# Side-chain swaps in a minibinder against Hfq

The target is the bacterial RNA-binding protein Hfq.

Target sequence: MTNKINLQDAFLEALKKAKAAVNIYLLNGVKLQGIVKDYDNFTVLLKSQEKEQLIYKHAISTIQEGEKE

Starting binder sequence: MAAIIARIRRMRQELGPKGAWGLYLFIREEFPEANGRLLSALLEPPAVVTYESARERRRARRRARRLFRREFSREDREALKDFLRSA

Co-folded model of the target and the binder:
Amino acid sequence: MTNKINLQDAFLEALKKAKAAVNIYLLNGVKLQGIVKDYDNFTVLLKSQEKEQLIYKHAISTIQEGEKE
Amino acid sequence: MAAIIARIRRMRQELGPKGAWGLYLFIREEFPEANGRLLSALLEPPAVVTYESARERRRARRRARRLFRREFSREDREALKDFLRSA
Repeated sequence: MTNKINLQDAFLEALKKAKAAVNIYLLNGVKLQGIVKDYDNFTVLLKSQEKEQLIYKHAISTIQEGEKE
Repeated sequence: MAAIIARIRRMRQELGPKGAWGLYLFIREEFPEANGRLLSALLEPPAVVTYESARERRRARRRARRLFRREFSREDREALKDFLRSA
């Protein structure tokens, strides 16, 4: 069964709905942690406690779901 | 058009990186059909910016909107909208 939707956006949507902790690795080696609060075609909004980080998607190397435990 | 682009870049400089992202968000909301890649190239925001709270993020957008409304006539806004719609 082929997936007809954008896999990155589907992944982000699932992470947002689950309020899952994620690790986002930037191309420059920086690691960001938080919950995906929202996203659009070009940005991801990550929330860690009260702080919010707005991240340009083109700067992202990898998005990983963090450890649930 | 060049004068409008220069004014946008002056506003970006005045607002700083948090404000530049606020202006990006405001323009995306105000002109939903705007080409995001073109808008990002115009504003040249940093790869990541950290807001201390959701309130700070919303305040930055509100400040950018206020400055934009003061600096741009209705005609200037329409010209910018047309520019951002074209590729």

All structures and binding outcomes described here are computed predictions, not measurements.

## L25R

Predicted binding is essentially unchanged by L25R, in helix 2 of the binder. The leucine lies against target L54, whereas the arginine forms a salt bridge with target D40. Binder Y24 also gains contact with target F42, and binder V48 with target L32. These gains may simply offset the lost hydrophobic contact. The starting design remains the baseline.

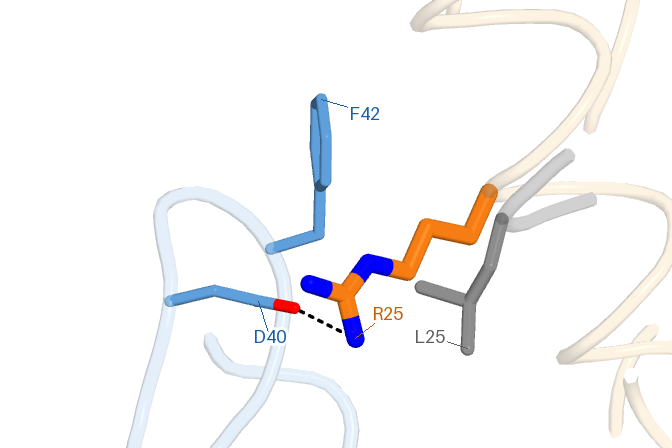
L25R near target D40 and F42, with the old binder laid onto the new pose, the old side chain in gray, the new one in orange and target residues in blue. The close-ups each come from a single predicted structure, whose polar contacts are dashed; only those that persist from model to model count as bonds in the text.

## W21F

W21F, also in helix 2, comes out about level with the baseline in the prediction. The tryptophan covers target T43, L54 and Y56, and the smaller phenylalanine keeps L54 and Y56. Target Y56 gains contact with binder Y24 and loses it with binder S40. A smaller aromatic ring appears adequate here, but the swap is not kept.

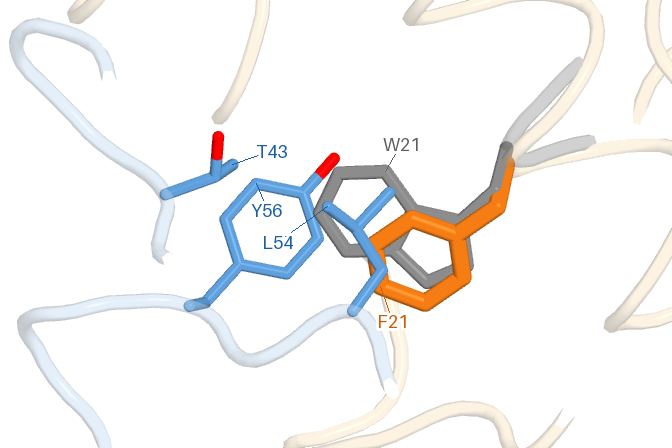
W21F with target T43, L54 and Y56.

## Y24F + L42I

The variant Y24F + L42I is predicted to bind more tightly. Without its hydroxyl, the ring at position 24 in helix 2 changes partner from target T43 to F42, a plausible match between nonpolar aromatic rings. Position 42, in binder helix 3, has no lasting contact with the target as either residue. Elsewhere, binder V48 gains target L32 and binder L25 loses target L54. Neither swap can be credited alone, and both enter the baseline.

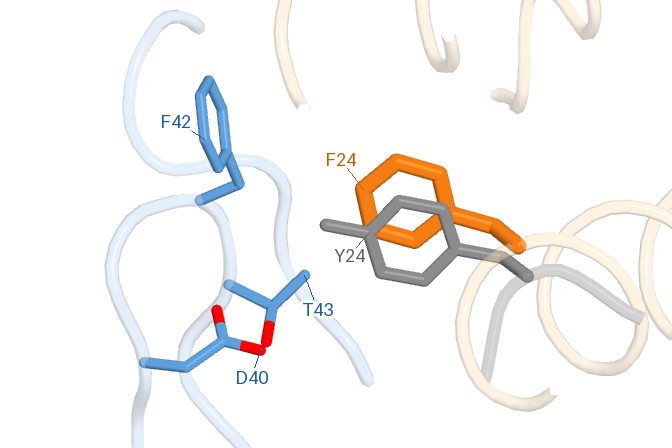
Y24F with target D40, F42 and T43.

## T50V

With T50V, in the binder's strand, predicted binding is reduced. The threonine rests against target Q53 and hydrogen-bonds to it. Valine is similar in shape but has a methyl in place of the hydroxyl, and it contacts target K51 instead. The lost hydrogen bond is the likely cost, and T50 stays.

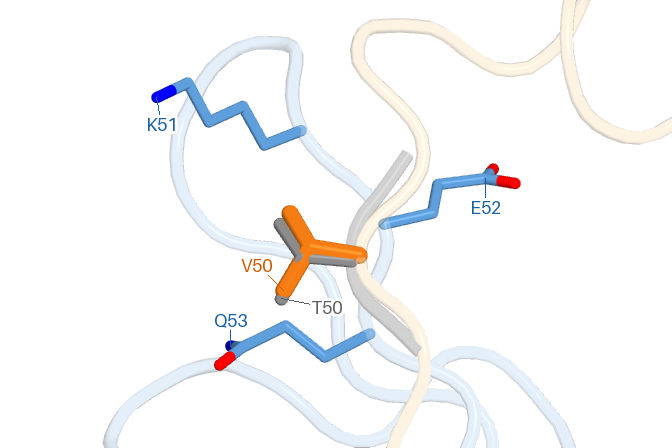
T50V beside target K51, E52 and Q53.

## W21L + T50Q

W21L + T50Q is disfavored by the calculation and is dropped. In the baseline, binder W21 covers target T43, L54 and Y56, and binder T50 hydrogen-bonds to target Q53. The variant cannot be placed reliably on the target, so its contacts are unknown. The loss of the aromatic ring, the longer polar side chain on the strand, or both could be responsible.

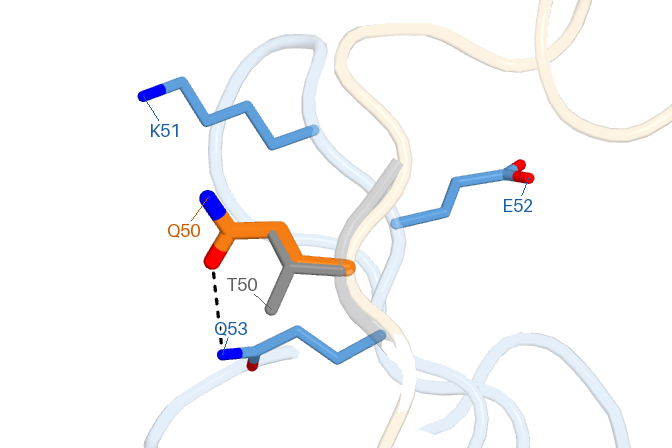
T50Q beside target K51, E52 and Q53.

## A47I

A47I, in the loop leading into the binder's strand, leaves predicted binding about the same. The backbone hydrogen bond to target Y56 persists, and the larger side chain reaches target Y56 and A59. However, binder V48 loses contact with target L26, and binder Y51 with target L54. Packing seems to be redistributed with little net gain, and the baseline keeps A47.

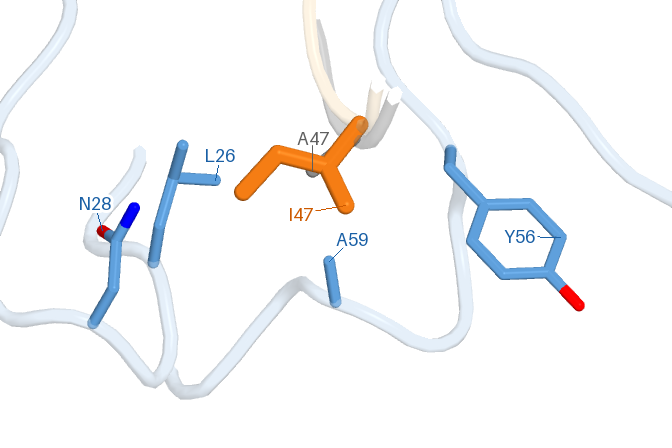
A47I among target L26, N28, Y56 and A59.

## R57M

R57M, in helix 4, comes out behind in the prediction. The arginine lies along target L45 and forms a salt bridge with target E52. Methionine preserves the nonpolar contact but has no charge to offer the glutamate. This suggests that the salt bridge matters, and R57 is retained.

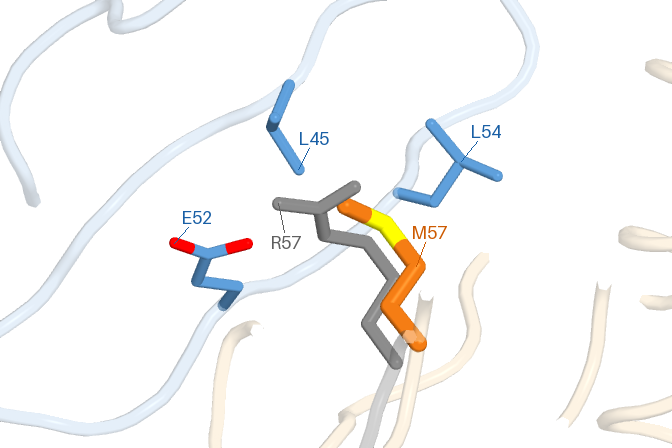
R57M with target L45, E52 and L54.

## R28M + R37Q

The calculation shows no clear preference between R28M + R37Q and the baseline. At position 28 in helix 2, methionine keeps the arginine's contact with target F42 but gives up its salt bridge to target D40. In helix 3, binder R37 contacts target F42 and hydrogen-bonds to target H58, whereas glutamine only grazes H58. The contacts do not explain why these losses are tolerated. Neither swap is carried forward.

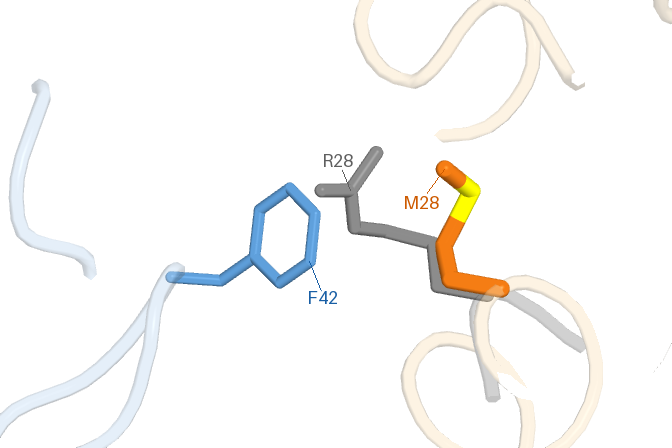
R28M beside target F42, with the old binder laid onto the new pose.

## P45L

Predicted binding is improved by P45L, in the loop between helix 3 and the strand. The proline has no consistent partner on the target, while the leucine settles against target Y56, whose ring suits a hydrophobic neighbor. New packing also appears between binder W21 and target I55, binder R37 and target H58, and binder R57 and target L54. The benefit may come both from the leucine's own contact and from a closer overall fit once the proline no longer constrains the loop. P45L joins the baseline.

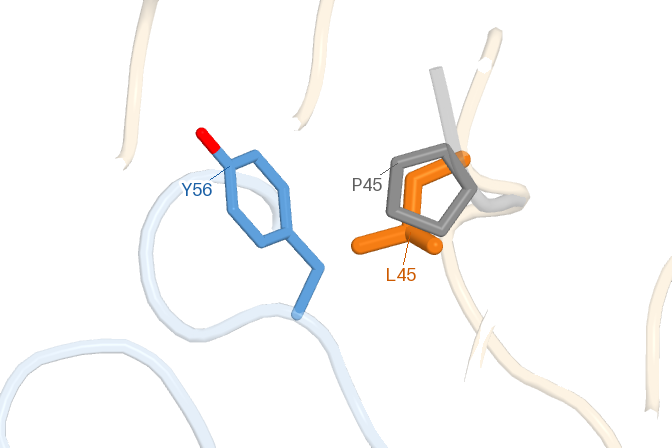
P45L beside target Y56.

## R57W

The R57W variant is predicted to bind far more weakly and is discarded. The arginine contacts target L45 and L54 while pairing with target E52. With tryptophan, the calculation finds no dependable arrangement of the complex. A rigid, bulky, neutral ring is probably a poor substitute for a flexible, charged chain, although no new contacts are available to confirm this.

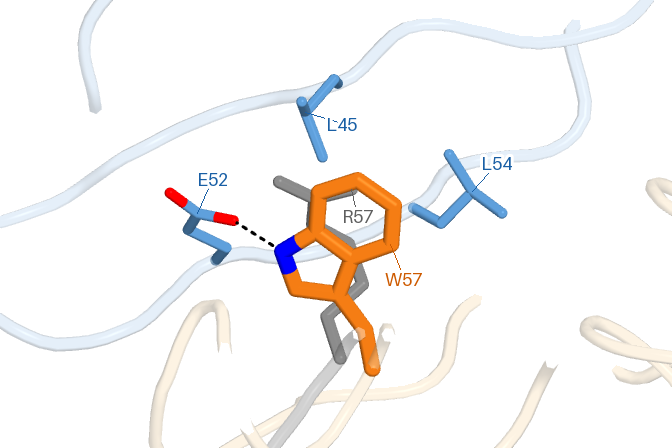
R57W with target L45, E52 and L54.

## A79E

A79E, in helix 5, comes out ahead in the prediction and is carried forward. Neither alanine nor glutamate makes a persistent contact with the target, so the contacts do not explain the gain. An effect on the binder's own fold or charge balance is possible.

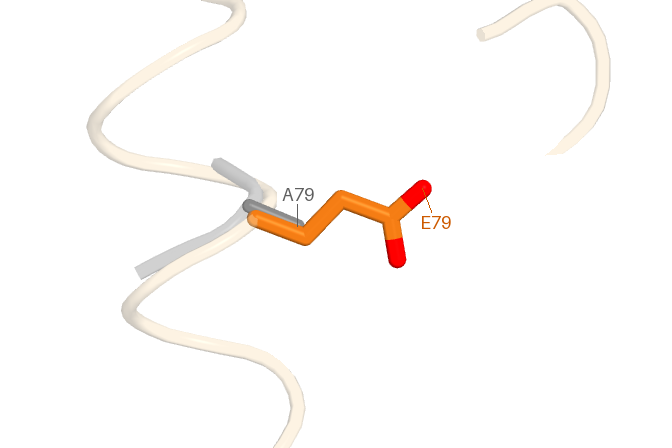
A79E, with no target residue close enough to be drawn.

## L45F + R57K

L45F + R57K is strongly disfavored by the calculation. In the binder's loop, phenylalanine meets target Y56 as the leucine does. At position 57, lysine keeps the salt bridge to target E52 but loses the arginine's contacts with target L45 and L54. Along the strand, binder V49 gains packing with target L54, and binder V48 loses target Q53. Positive charge alone may be insufficient at position 57, though the bulkier loop residue could also contribute. The baseline stays as it is.

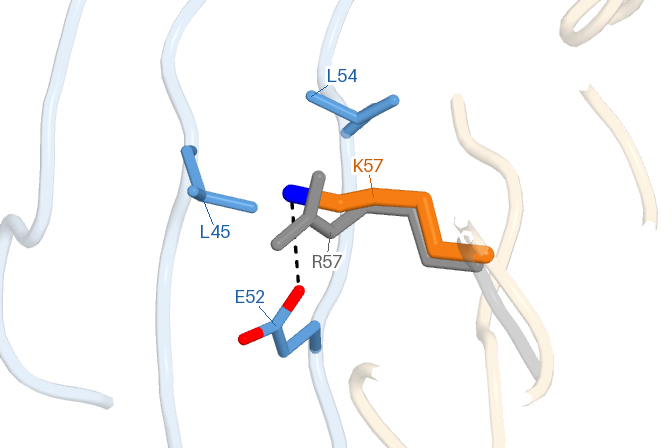
R57K with target L45, E52 and L54.

## S40A + F72M

The calculation favors S40A + F72M, which becomes the new baseline. In helix 3, alanine gives up the serine's hydrogen bond to target Y56 but remains against that residue. Position 72, in a binder loop, does not engage the target consistently before or after. A small nonpolar side chain may suit the surroundings of the tyrosine, but its effect cannot be separated from that of F72M.

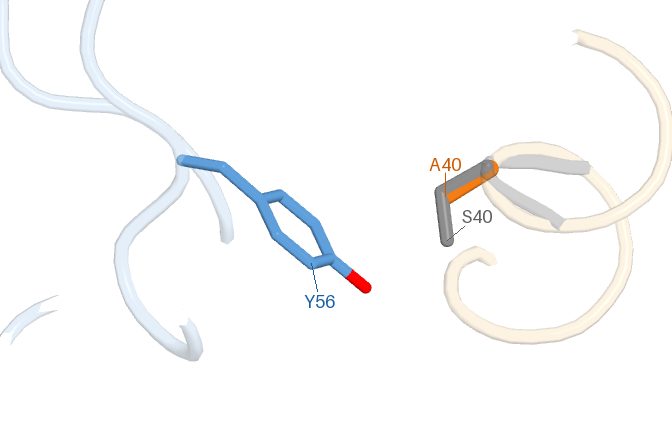
S40A beside target Y56.

## A54P

With A54P, in helix 4, predicted binding is effectively unchanged. The alanine only brushes target E50 and E52, while the proline sits more fully against target E52. The binder's own E52 also gains a salt bridge with target K51. These additions appear to contribute little overall, and the swap is not adopted.

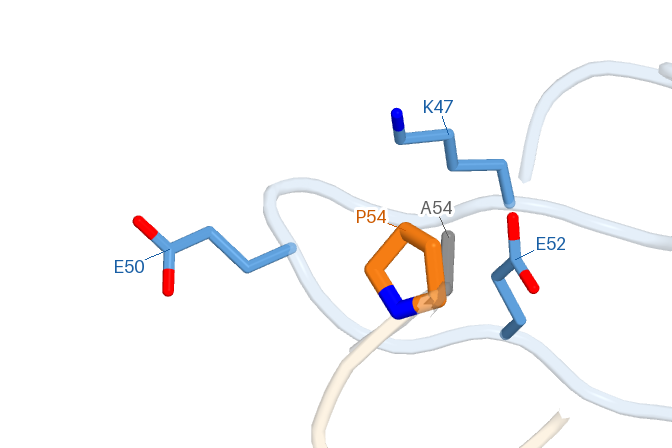
A54P near target K47, E50 and E52.

## R28K + A40M

R28K + A40M falls far behind in the prediction and is set aside. Lysine at position 28 stays against target F42 but, despite its charge, does not keep the salt bridge to target D40. Methionine at position 40 contacts target Y56, as the alanine does. Binder R37 loses its hydrogen bond and packing with target H58, and binder W21 loses target I55. Meanwhile, binder V48 gains target I55 and binder E52 pairs with target K51. The long methionine may displace its neighbors, but the share of each swap is unresolved.

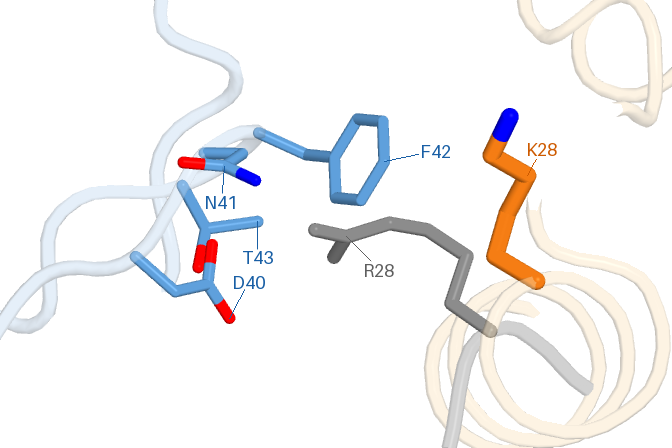
R28K with target D40, N41, F42 and T43.

## W21M

W21M reduces predicted binding. The tryptophan spans target T43, L54, I55 and Y56, of which methionine retains only L54. Binder V48 picks up target I55, but the salt bridge between binder R28 and target D40 is lost. Since phenylalanine is tolerated in the starting design, this patch seems to prefer a broad aromatic face to a thin, flexible chain. W21 stays.

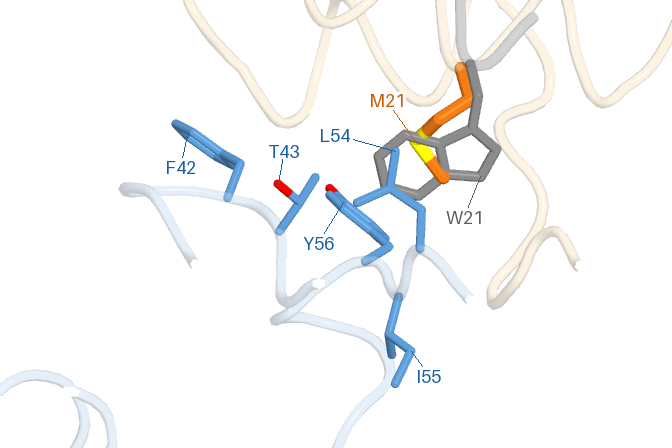
W21M among target F42, T43, L54, I55 and Y56.

## R57V

With R57V, the binder is predicted to bind much more weakly. The short valine holds none of the arginine's contacts with target L45, L54 or E52. Methionine, which still reaches target L45, costs less on an earlier baseline, so length and charge both seem to count. Valine's branched side chain is also less suited to a helix. The arginine is kept.

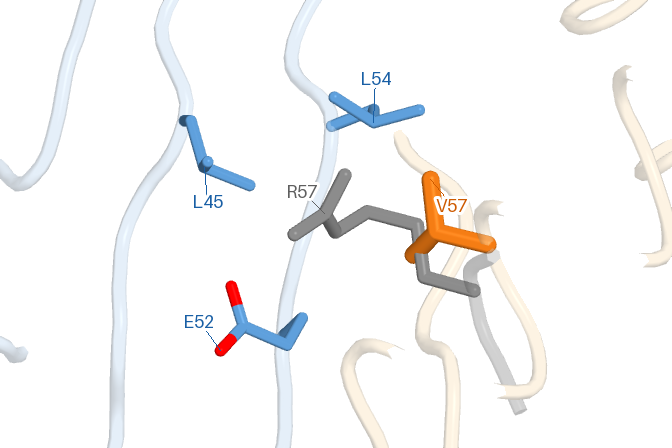
R57V with target L45, E52 and L54.

## R28V

R28V comes out behind in the prediction and is not kept. Valine still contacts target F42 but cannot form the salt bridge to target D40, and binder V48 gains target I55. The lost bridge is probably not the whole explanation, because R28M + R37Q also lacks it and comes out level. Valine's short reach or low helix propensity may contribute.

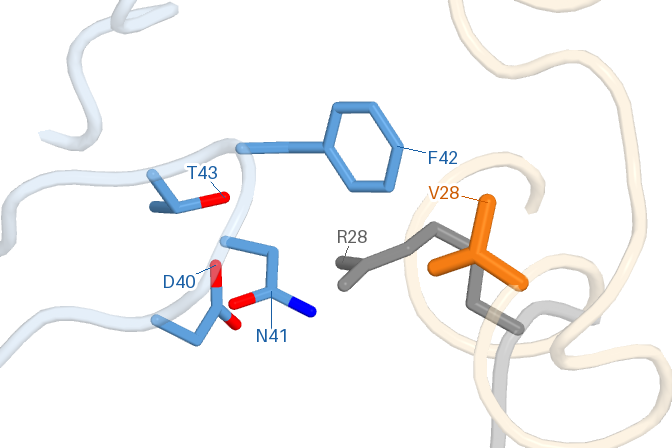
R28V with target D40, N41, F42 and T43.

## Final design

The best design carries Y24F + S40A + L42I + P45L + F72M + A79E. It comes out far ahead of the starting design in the prediction, and its interface is modelled with confidence.

Final binder sequence: MAAIIARIRRMRQELGPKGAWGLFLFIREEFPEANGRLLAAILELPAVVTYESARERRRARRRARRLFRREMSREDREELKDFLRSA

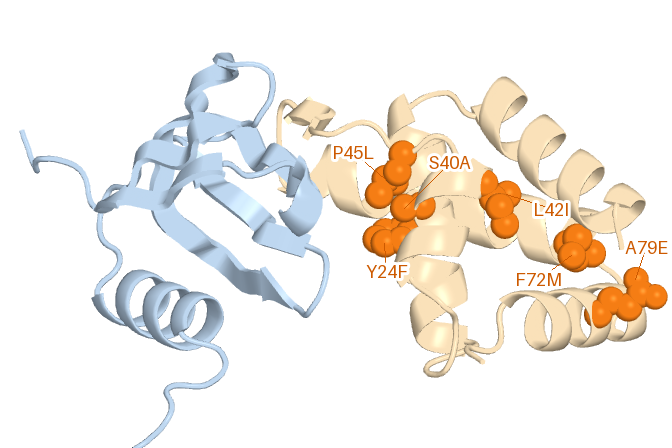
The whole final complex, with the target in pale blue, the binder in pale orange and the side chains that differ from the start as orange spheres.

## What the predictions favor against Hfq

The predictions favor a binder that pairs a strand with the target's, through backbone hydrogen bonds from binder A47, V49 and Y51 to target Y56, L54 and E52, respectively. On that strand, nonpolar V48 meets target L26, L32 and Q53, and position 50 appears to need a small hydrogen-bonding side chain, here threonine, for target Q53.

Around the strand, the calculation favors an aromatic ring at binder position 21, over target L54 and Y56, and a leucine at binder position 45, against target Y56. Binder F24 beside target F42 and a small alanine at binder position 40 also fit, although each enters together with another swap. Arginine is preferred to every replacement tried at binder position 57, probably because it both reaches target L45 and L54 and pairs with target E52. Binder R28 and R37 add polar links to target D40 and H58, but tolerate joint replacement by methionine and glutamine.

The predictions argue against replacing binder R57, removing the aromatic ring at position 21, or placing valine at position 28 or 50. The pairs L45F + R57K and R28K + A40M are also strongly disfavored, so lysine should not be assumed to stand in for arginine, nor extra bulk near target Y56 to help.